Side-chain requirements of a minibinder directed at a Clostridiaceae thioredoxin

The target was a Clostridiaceae thioredoxin, or a domain of it, with the sequence: MLEVNGLNFDKEVLGEGKLVVADFWASWCNPCKMLMSILSEVSEEMGEKVKFVKINVEDNPQLAQKFNVKNLPTLMVFNEGELKDMMVGFKPKPQVKSFVQKNL

The starting binder was a 76-residue miniprotein with the sequence: GPFSEEQLRRVRRALRVYYRLKVGVDVGDEEFERVYELFVRVVSPEDFERLARADDNDFHELIERLFREFMEALEQ

Folding the sequences together gives this model.
Amino acid sequence: MLEVNGLNFDKEVLGEGKLVVADFWASWCNPCKMLMSILSEVSEEMGEKVKFVKINVEDNPQLAQKFNVKNLPTLMVFNEGELKDMMVGFKPKPQVKSFVQKNL
Amino acid sequence: GPFSEEQLRRVRRALRVYYRLKVGVDVGDEEFERVYELFVRVVSPEDFERLARADDNDFHELIERLFREFMEALEQ
Repeated sequence: MLEVNGLNFDKEVLGEGKLVVADFWASWCNPCKMLMSILSEVSEEMGEKVKFVKINVEDNPQLAQKFNVKNLPTLMVFNEGELKDMMVGFKPKPQVKSFVQKNL
Repeated sequence: GPFSEEQLRRVRRALRVYYRLKVGVDVGDEEFERVYELFVRVVSPEDFERLARADDNDFHELIERLFREFMEALEQ
């Protein structure tokens, strides 16, 4: 899963033509790590329809502030440069998969 | 001391992130040290011990709850 920071966010997330799912996470956050494992599985099942990226909030506080991230983990869906949807907190794989699919 | 350096580092890292998210600005190291010292005093010694010694699964839930309580206490 591609690591995104303030230097490449505009190119990799806002400039991406297909749907982007951005995972905001932190190193101490075990539910974040569990969610990343789920996202890896969902990414394999969905093929190249969706681009998955991760944003470390410890290293990118300005991005987290810009999008008003208050809790971890948080998934954000971007389409054509616009924030389209958001899921706050850990959810099991079926709910994560449905969340991504409803935004396709 | 009673806690390892790694245990205290995890608490500091998490506290700093939540504080930045709540107040909406980056704080410098000196201001954060004052925030950390205040956090240690505001949470009970029992809660701080539970937090510092928590396994990875419990730590996330504890820090989010204790941070919320900490900020609520500051607003009193």

The site on the target comprised loop residues Ser27 to Cys29, Val57 to Asp59 and Val69 to Leu72, together with the helical residues Asn30, Pro31, Pro61, Gln62, Ala64 and Gln65. All structures and changes in binding described here were computed, and none was measured. Each mutant was made from, and compared with, the best design so far, termed the reference. Mutations always refer to the binder. The first reference was the starting design, which could not be placed reliably on the target.

The double mutation p.Gly24Leu/p.Phe59Pro was predicted to impair binding. The binder still had no dependable pose, so contacts could not explain the result. Leucine restricts a loop more than glycine does, and proline tends to disrupt helices, here helix 4, but neither effect was isolated.

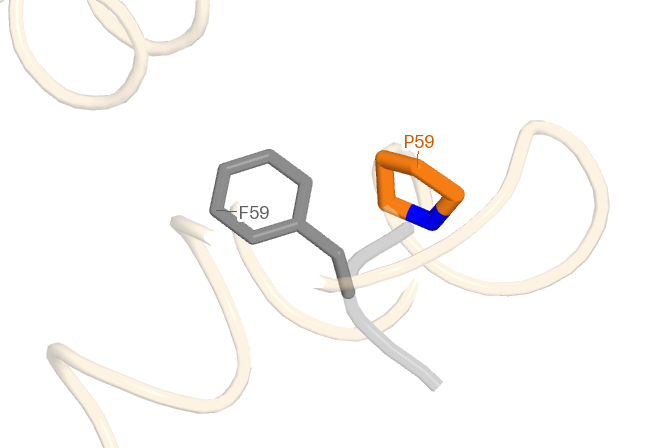
p.Phe59Pro, with the earlier binder laid onto the new pose and no target residue close enough to draw; close-ups show old side chains in gray, new ones in orange and target residues in blue. Each close-up shows one of several predicted models, with close polar atoms joined by dashes; the text goes by what most predictions agree on, which may be fewer bonds.

The mutant p.Arg20Lys/p.Asp56Gln was annotated as affinity-reducing in the prediction. It kept a positive charge in helix 1 and removed a negative one from a loop. Its placement remained uncertain, leaving no interaction to account for the decline.

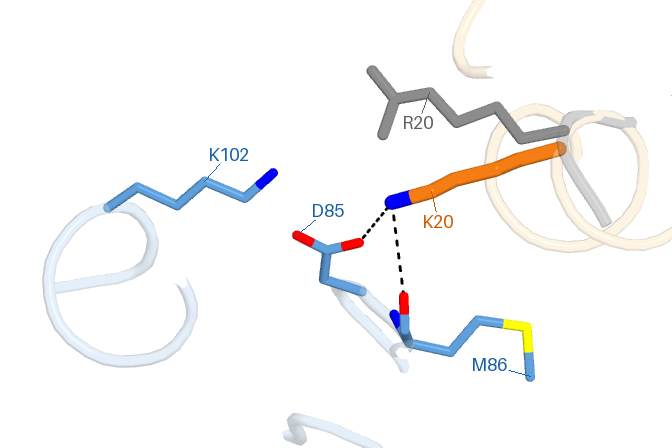
p.Arg20Lys, with the earlier binder laid onto the new pose, and target Asp85, Met86 and Lys102.

Against the target, p.Ala14Leu was predicted to perform worse than the reference. The mutation added hydrophobic bulk to helix 1 without yielding a settled complex, and the cause of the loss was unclear.

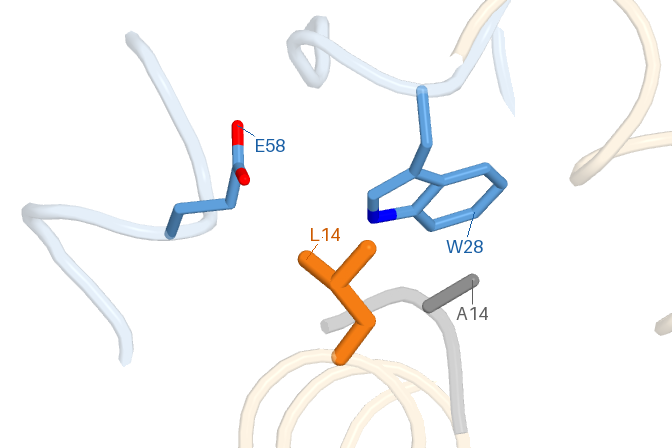
p.Ala14Leu with target Trp28 and Glu58.

Relative to the reference, p.Tyr18Ala weakened the modelled association. Replacing an aromatic ring in helix 1 with a methyl group may have removed useful packing surface, although neither design had a pose firm enough to show this.

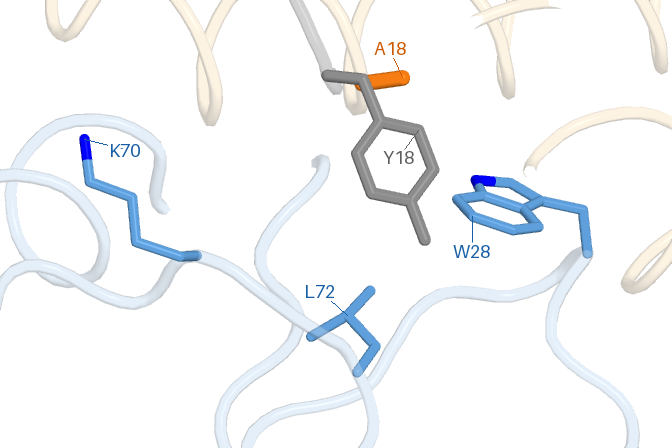
p.Tyr18Ala with target Trp28, Lys70 and Leu72.

The predicted binding of p.Val17Ile fell below that of the reference. This conservative change lengthened a branched side chain in helix 1 by one carbon. The binder's position was again unresolved, and the starting design remained the reference.

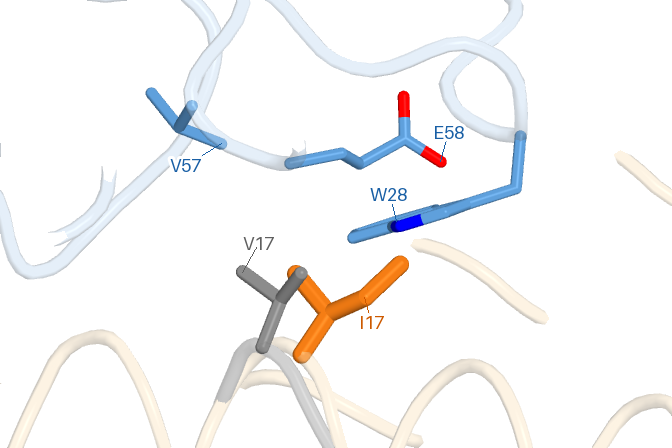
p.Val17Ile with target Trp28, Val57 and Glu58.

The mutation p.Leu21Phe was predicted to improve binding by a large margin. The binder now adopted a well-defined pose, in which Phe21 of helix 1 lay against target Val69, Lys70, Asn71 and Leu72 and formed a backbone hydrogen bond to Lys70. The broad, rigid ring appeared to cover this loop, with its aliphatic side chains and exposed main chain, in a way that leucine could not. This mutant became the reference.

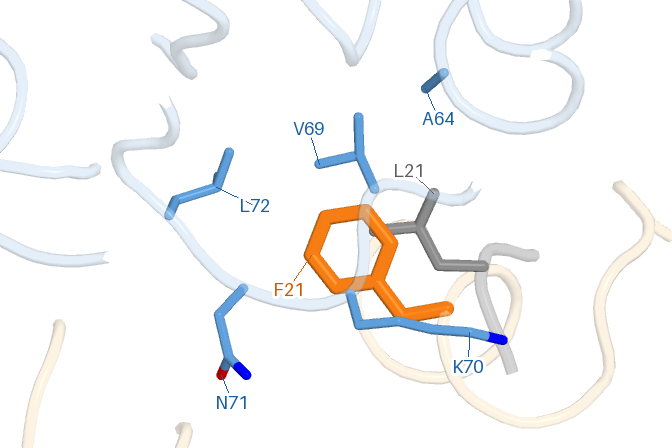
p.Leu21Phe with target Ala64, Val69, Lys70, Asn71 and Leu72.

The computed annotation for p.Arg20Leu/p.Gly28Thr was affinity-enhancing. Binder Arg20 had rested on target Pro61 and hydrogen-bonded to the backbone of target Val57. Leu20 kept only the proline contact, while binder Val25 began to pack against target Gln65. Loop position 28 made no persistent contact in either form. Leucine plausibly suited the nonpolar proline ring, though a contribution from the threonine could not be excluded. Both mutations were carried forward.

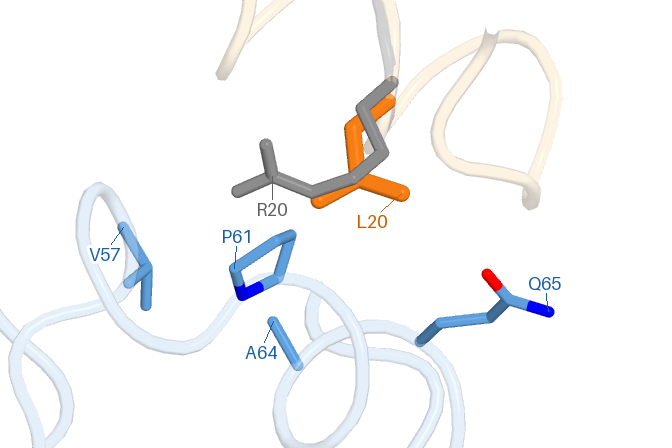
p.Arg20Leu with target Val57, Pro61, Ala64 and Gln65.

The mutant p.Phe21Val/p.His60Phe was predicted to perform far worse than the reference. Val21 still reached target Val69 and Lys70 but lost Asn71, Leu72 and its backbone hydrogen bond. In helix 4, Phe60 met target Trp28, Cys29 and Pro31, just as the histidine had. Binder Val25 left target Gln65, and new hydrogen bonds from binder Lys22 (to target Lys70 and Asn71) and Gly24 (to target Gln65) did not compensate. The smaller side chain at position 21 was the likelier cause, although it was not tested alone.

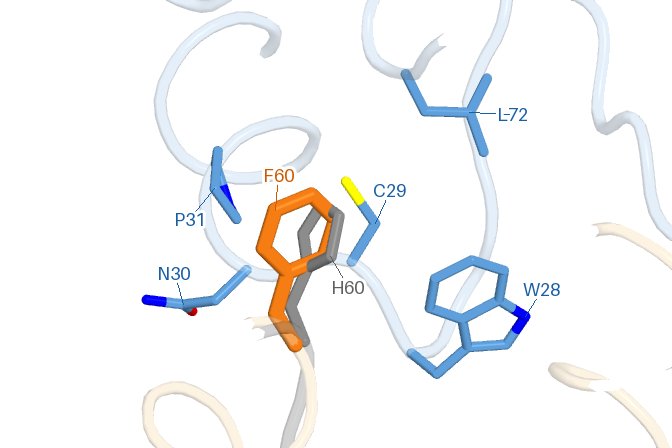
p.His60Phe with target Trp28, Cys29, Asn30, Pro31 and Leu72.

Relative to the reference, p.Lys22Tyr left the predicted association essentially unaltered. Binder Lys22, in helix 1, had only grazed target Lys70, and the tyrosine found no lasting partner. The position seemed peripheral to the interface, and lysine was retained.

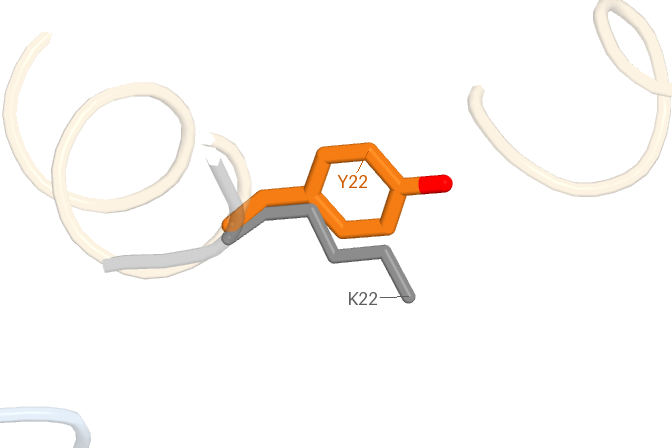
p.Lys22Tyr, with no target residue close enough to draw.

The modelled binding of p.Arg10Tyr was far poorer than that of the reference. Binder Arg10, in helix 1, had packed against target Trp28, and with tyrosine the binder could no longer be placed reliably. Arginine can lay its flexible chain and flat, positive tip against an indole ring, an arrangement that a stiff, neutral tyrosine may have been unable to reproduce.

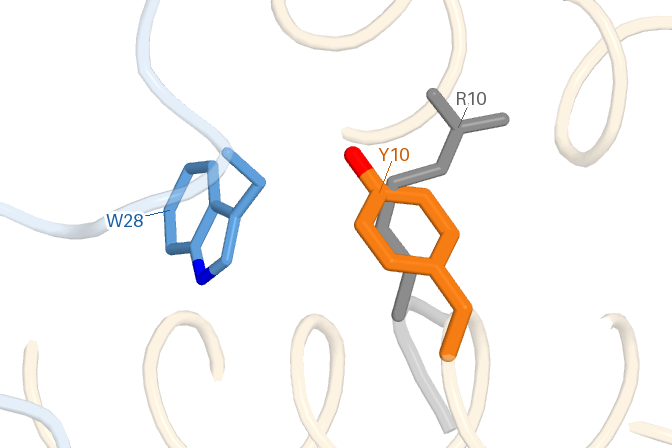
p.Arg10Tyr, laid onto the pose of the reference, with target Trp28.

The pair p.Leu20Gln/p.Lys22Glu was expected to impair binding. Gln20 kept only a marginal contact with target Pro61, and Glu22 brushed target Lys70 as the lysine had. Binder Arg13 lost its packing on target Glu58 and its salt bridge with target Asp59, and binder Val25 lost target Gln65, although binder His60 gained a hydrogen bond to the backbone of target Leu72. Poorer coverage of the proline by a polar side chain was a plausible cause, but the charge reversal might also have contributed.

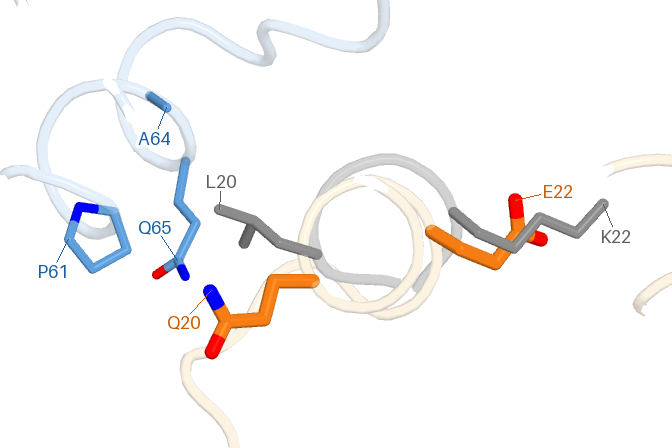
p.Leu20Gln/p.Lys22Glu with target Pro61, Ala64 and Gln65.

The prediction marked p.Phe59Ile/p.His60Phe as strongly affinity-reducing. In the reference, both helix 4 residues had lain against target Trp28, with His60 also reaching target Cys29 and Pro31. The mutant had no dependable pose. Since an earlier mutant carrying Phe60 had kept its pose, loss of the ring at position 59 was suspected, but the effects could not be separated.

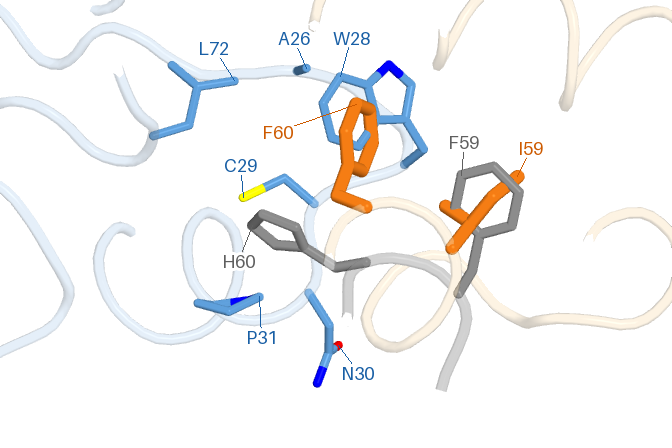
p.Phe59Ile/p.His60Phe, laid onto the pose of the reference, with target Ala26, Trp28, Cys29, Asn30, Pro31 and Leu72.

Against the target, p.Asp26Ile/p.His60Gln was expected to perform better than the reference. In the binder loop, Asp26 had touched target Pro61 and made a backbone hydrogen bond to target Gln65, whereas Ile26 packed across Pro61, Gln62 and Gln65. Binder Gly24 took over the backbone bond to Gln65, and binder Val25 withdrew from that residue. Gln60 stayed on target Trp28 and Cys29 but not Pro31. Broader nonpolar coverage of the target helix may have explained the gain, though neither mutation was isolated. Both entered the reference.

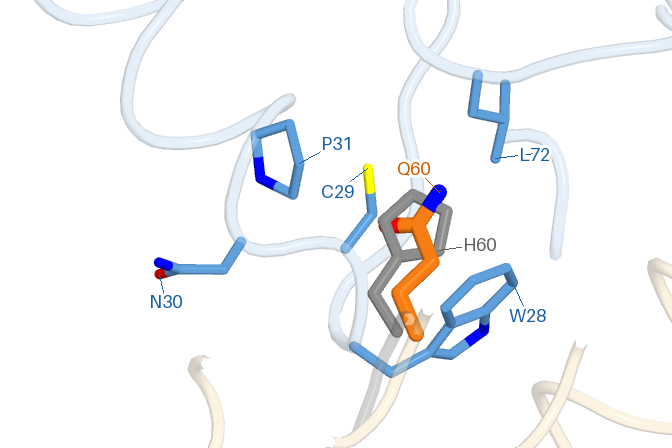
p.His60Gln with target Trp28, Cys29, Asn30, Pro31 and Leu72.

Relative to the reference, p.Asp56Ala strengthened the computed association. Binder Asp56, in a loop, had made only glancing contact with target Asn30 and Lys33, and the alanine merely skimmed Asn30. These contacts did not explain the improvement, although a small neutral residue may have avoided the cost of partly desolvating a carboxylate. The mutation was carried forward.

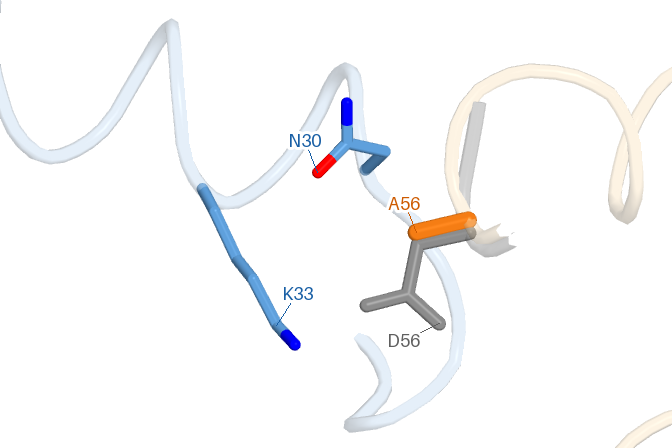
p.Asp56Ala with target Asn30 and Lys33.

The predicted binding of p.Phe59Asp fell far short of the reference. Binder Phe59 had packed against target Trp28, and with aspartate the pose became indeterminate. A short, charged side chain offers little surface to an indole ring. Together with the isoleucine and proline mutants, both of which carried a second mutation, this suggested a preference for an aromatic residue here.

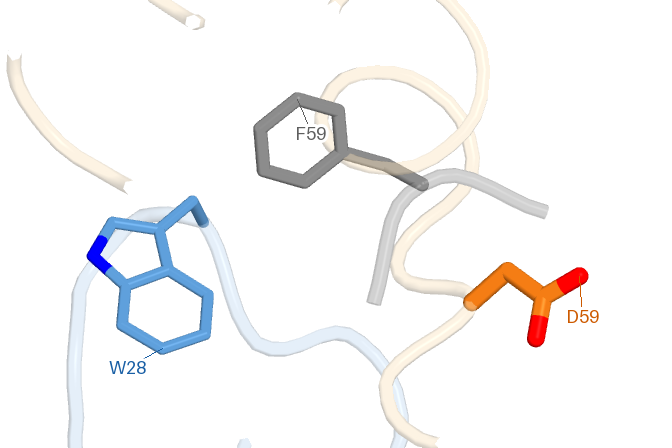
p.Phe59Asp, laid onto the pose of the reference, with target Trp28.

The combination p.Arg10Glu/p.Tyr18Met was predicted to impair binding severely. Binder Arg10 and Tyr18 had both rested on target Trp28. Met18 maintained that contact, but Glu10 left it, hydrogen-bonding to target Ser27 and bringing its negative charge close to target Glu58. Binder Gln60 also exchanged a hydrogen bond to the backbone of target Leu72, present in the reference by this stage, for one to the backbone of target Asn30. Charge repulsion and reduced packing around the tryptophan were both plausible causes.

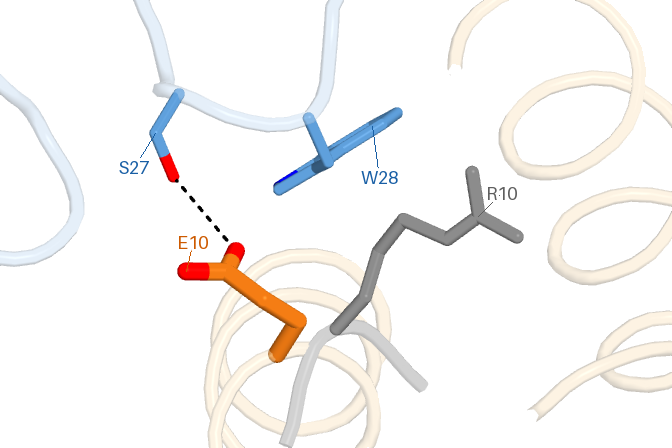
p.Arg10Glu with target Ser27 and Trp28.

The annotation predicted for p.Phe21Gln was strongly affinity-reducing. Without the ring that had covered target Val69 to Leu72, the binder had no reliable placement. A flexible, polar amide apparently could not substitute for a broad hydrophobic face.

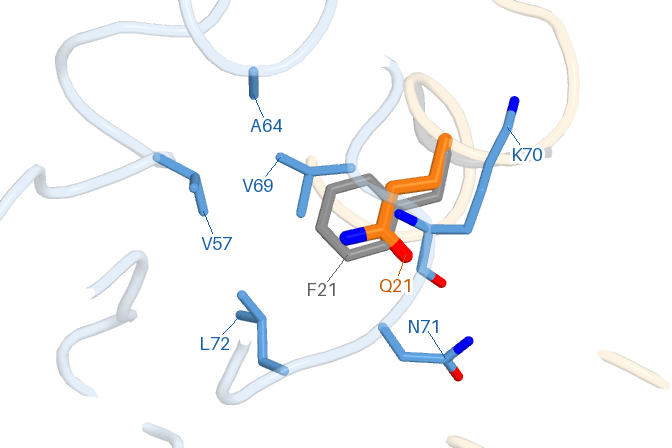
p.Phe21Gln, laid onto the pose of the reference, with target Val57, Ala64, Val69, Lys70, Asn71 and Leu72.

Against the target, p.Ile26Met performed worse than the reference in the model. Met26 kept the packing on target Pro61 and Gln62 but met Gln65 through a backbone hydrogen bond instead, while binder Gly24 lost its own bond to that residue. This resembled the arrangement with Asp26, suggesting that branched isoleucine fitted the helix surface and supported the binder loop better. Isoleucine was retained.

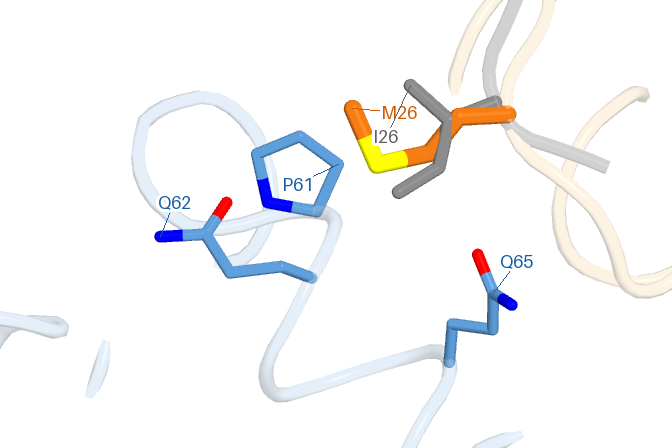
p.Ile26Met with target Pro61, Gln62 and Gln65.

The expected binding of p.Ala14Tyr/p.Phe21His was far below that of the reference. Binder Ala14 had sat against target Trp28 and Phe21 against target Val69 to Leu72, but the mutant lacked a defined pose. Tyrosine may have crowded the tryptophan, and histidine is smaller and more polar than phenylalanine. Either mutation could have been responsible.

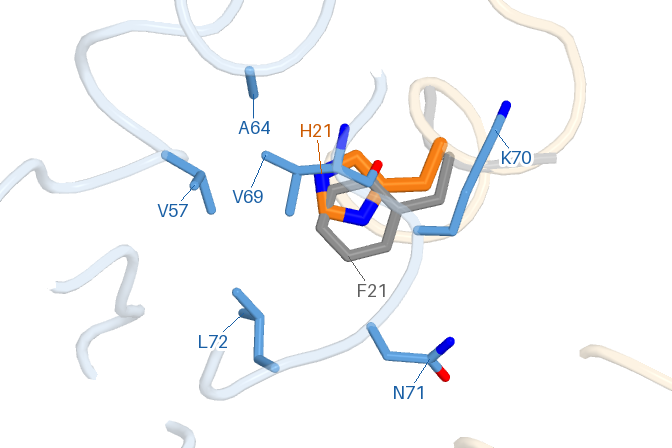
p.Phe21His, laid onto the pose of the reference, with target Val57, Ala64, Val69, Lys70, Asn71 and Leu72.

The best design overall carried p.Arg20Leu/p.Leu21Phe/p.Asp26Ile/p.Gly28Thr/p.Asp56Ala/p.His60Gln. It had a confidently modelled interface and was predicted to bind far better than the starting design. Its sequence was: GPFSEEQLRRVRRALRVYYLFKVGVIVTDEEFERVYELFVRVVSPEDFERLARADANDFQELIERLFREFMEALEQ

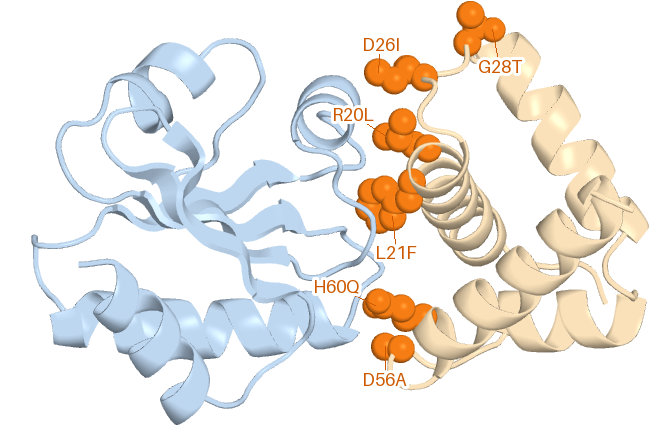
The whole final complex, with the target in pale blue, the binder in pale orange and side chains differing from the start as orange spheres.

The predictions favored, above all, a large hydrophobic ring at binder position 21, laid along target Val69 to Leu72. They also favored enclosing target Trp28 with binder Arg10, Ala14, Val17, Tyr18, Phe59 and Gln60. The clearest preferences there were for arginine at 10 and phenylalanine at 59, with weaker evidence for keeping 14 small, 17 as valine and 18 aromatic. Around target Pro61 they favored aliphatic side chains, leucine at binder position 20 and isoleucine at 26, with the Gly24 backbone bonding to target Gln65. Alanine was preferred to aspartate at binder position 56, whereas position 22 tolerated tyrosine.

The favored design completed its interface with polar contacts that were not tested in isolation: binder Arg13 paired with target Glu58 and Asp59, binder Asn57 bonded to target Asn30, and binder Gln60 bonded to the backbone of target Leu72. The predictions argued against smaller or polar residues at binder position 21, against giving up packing on target Trp28, and against placing a negative charge beside that tryptophan or the nearby target Glu58.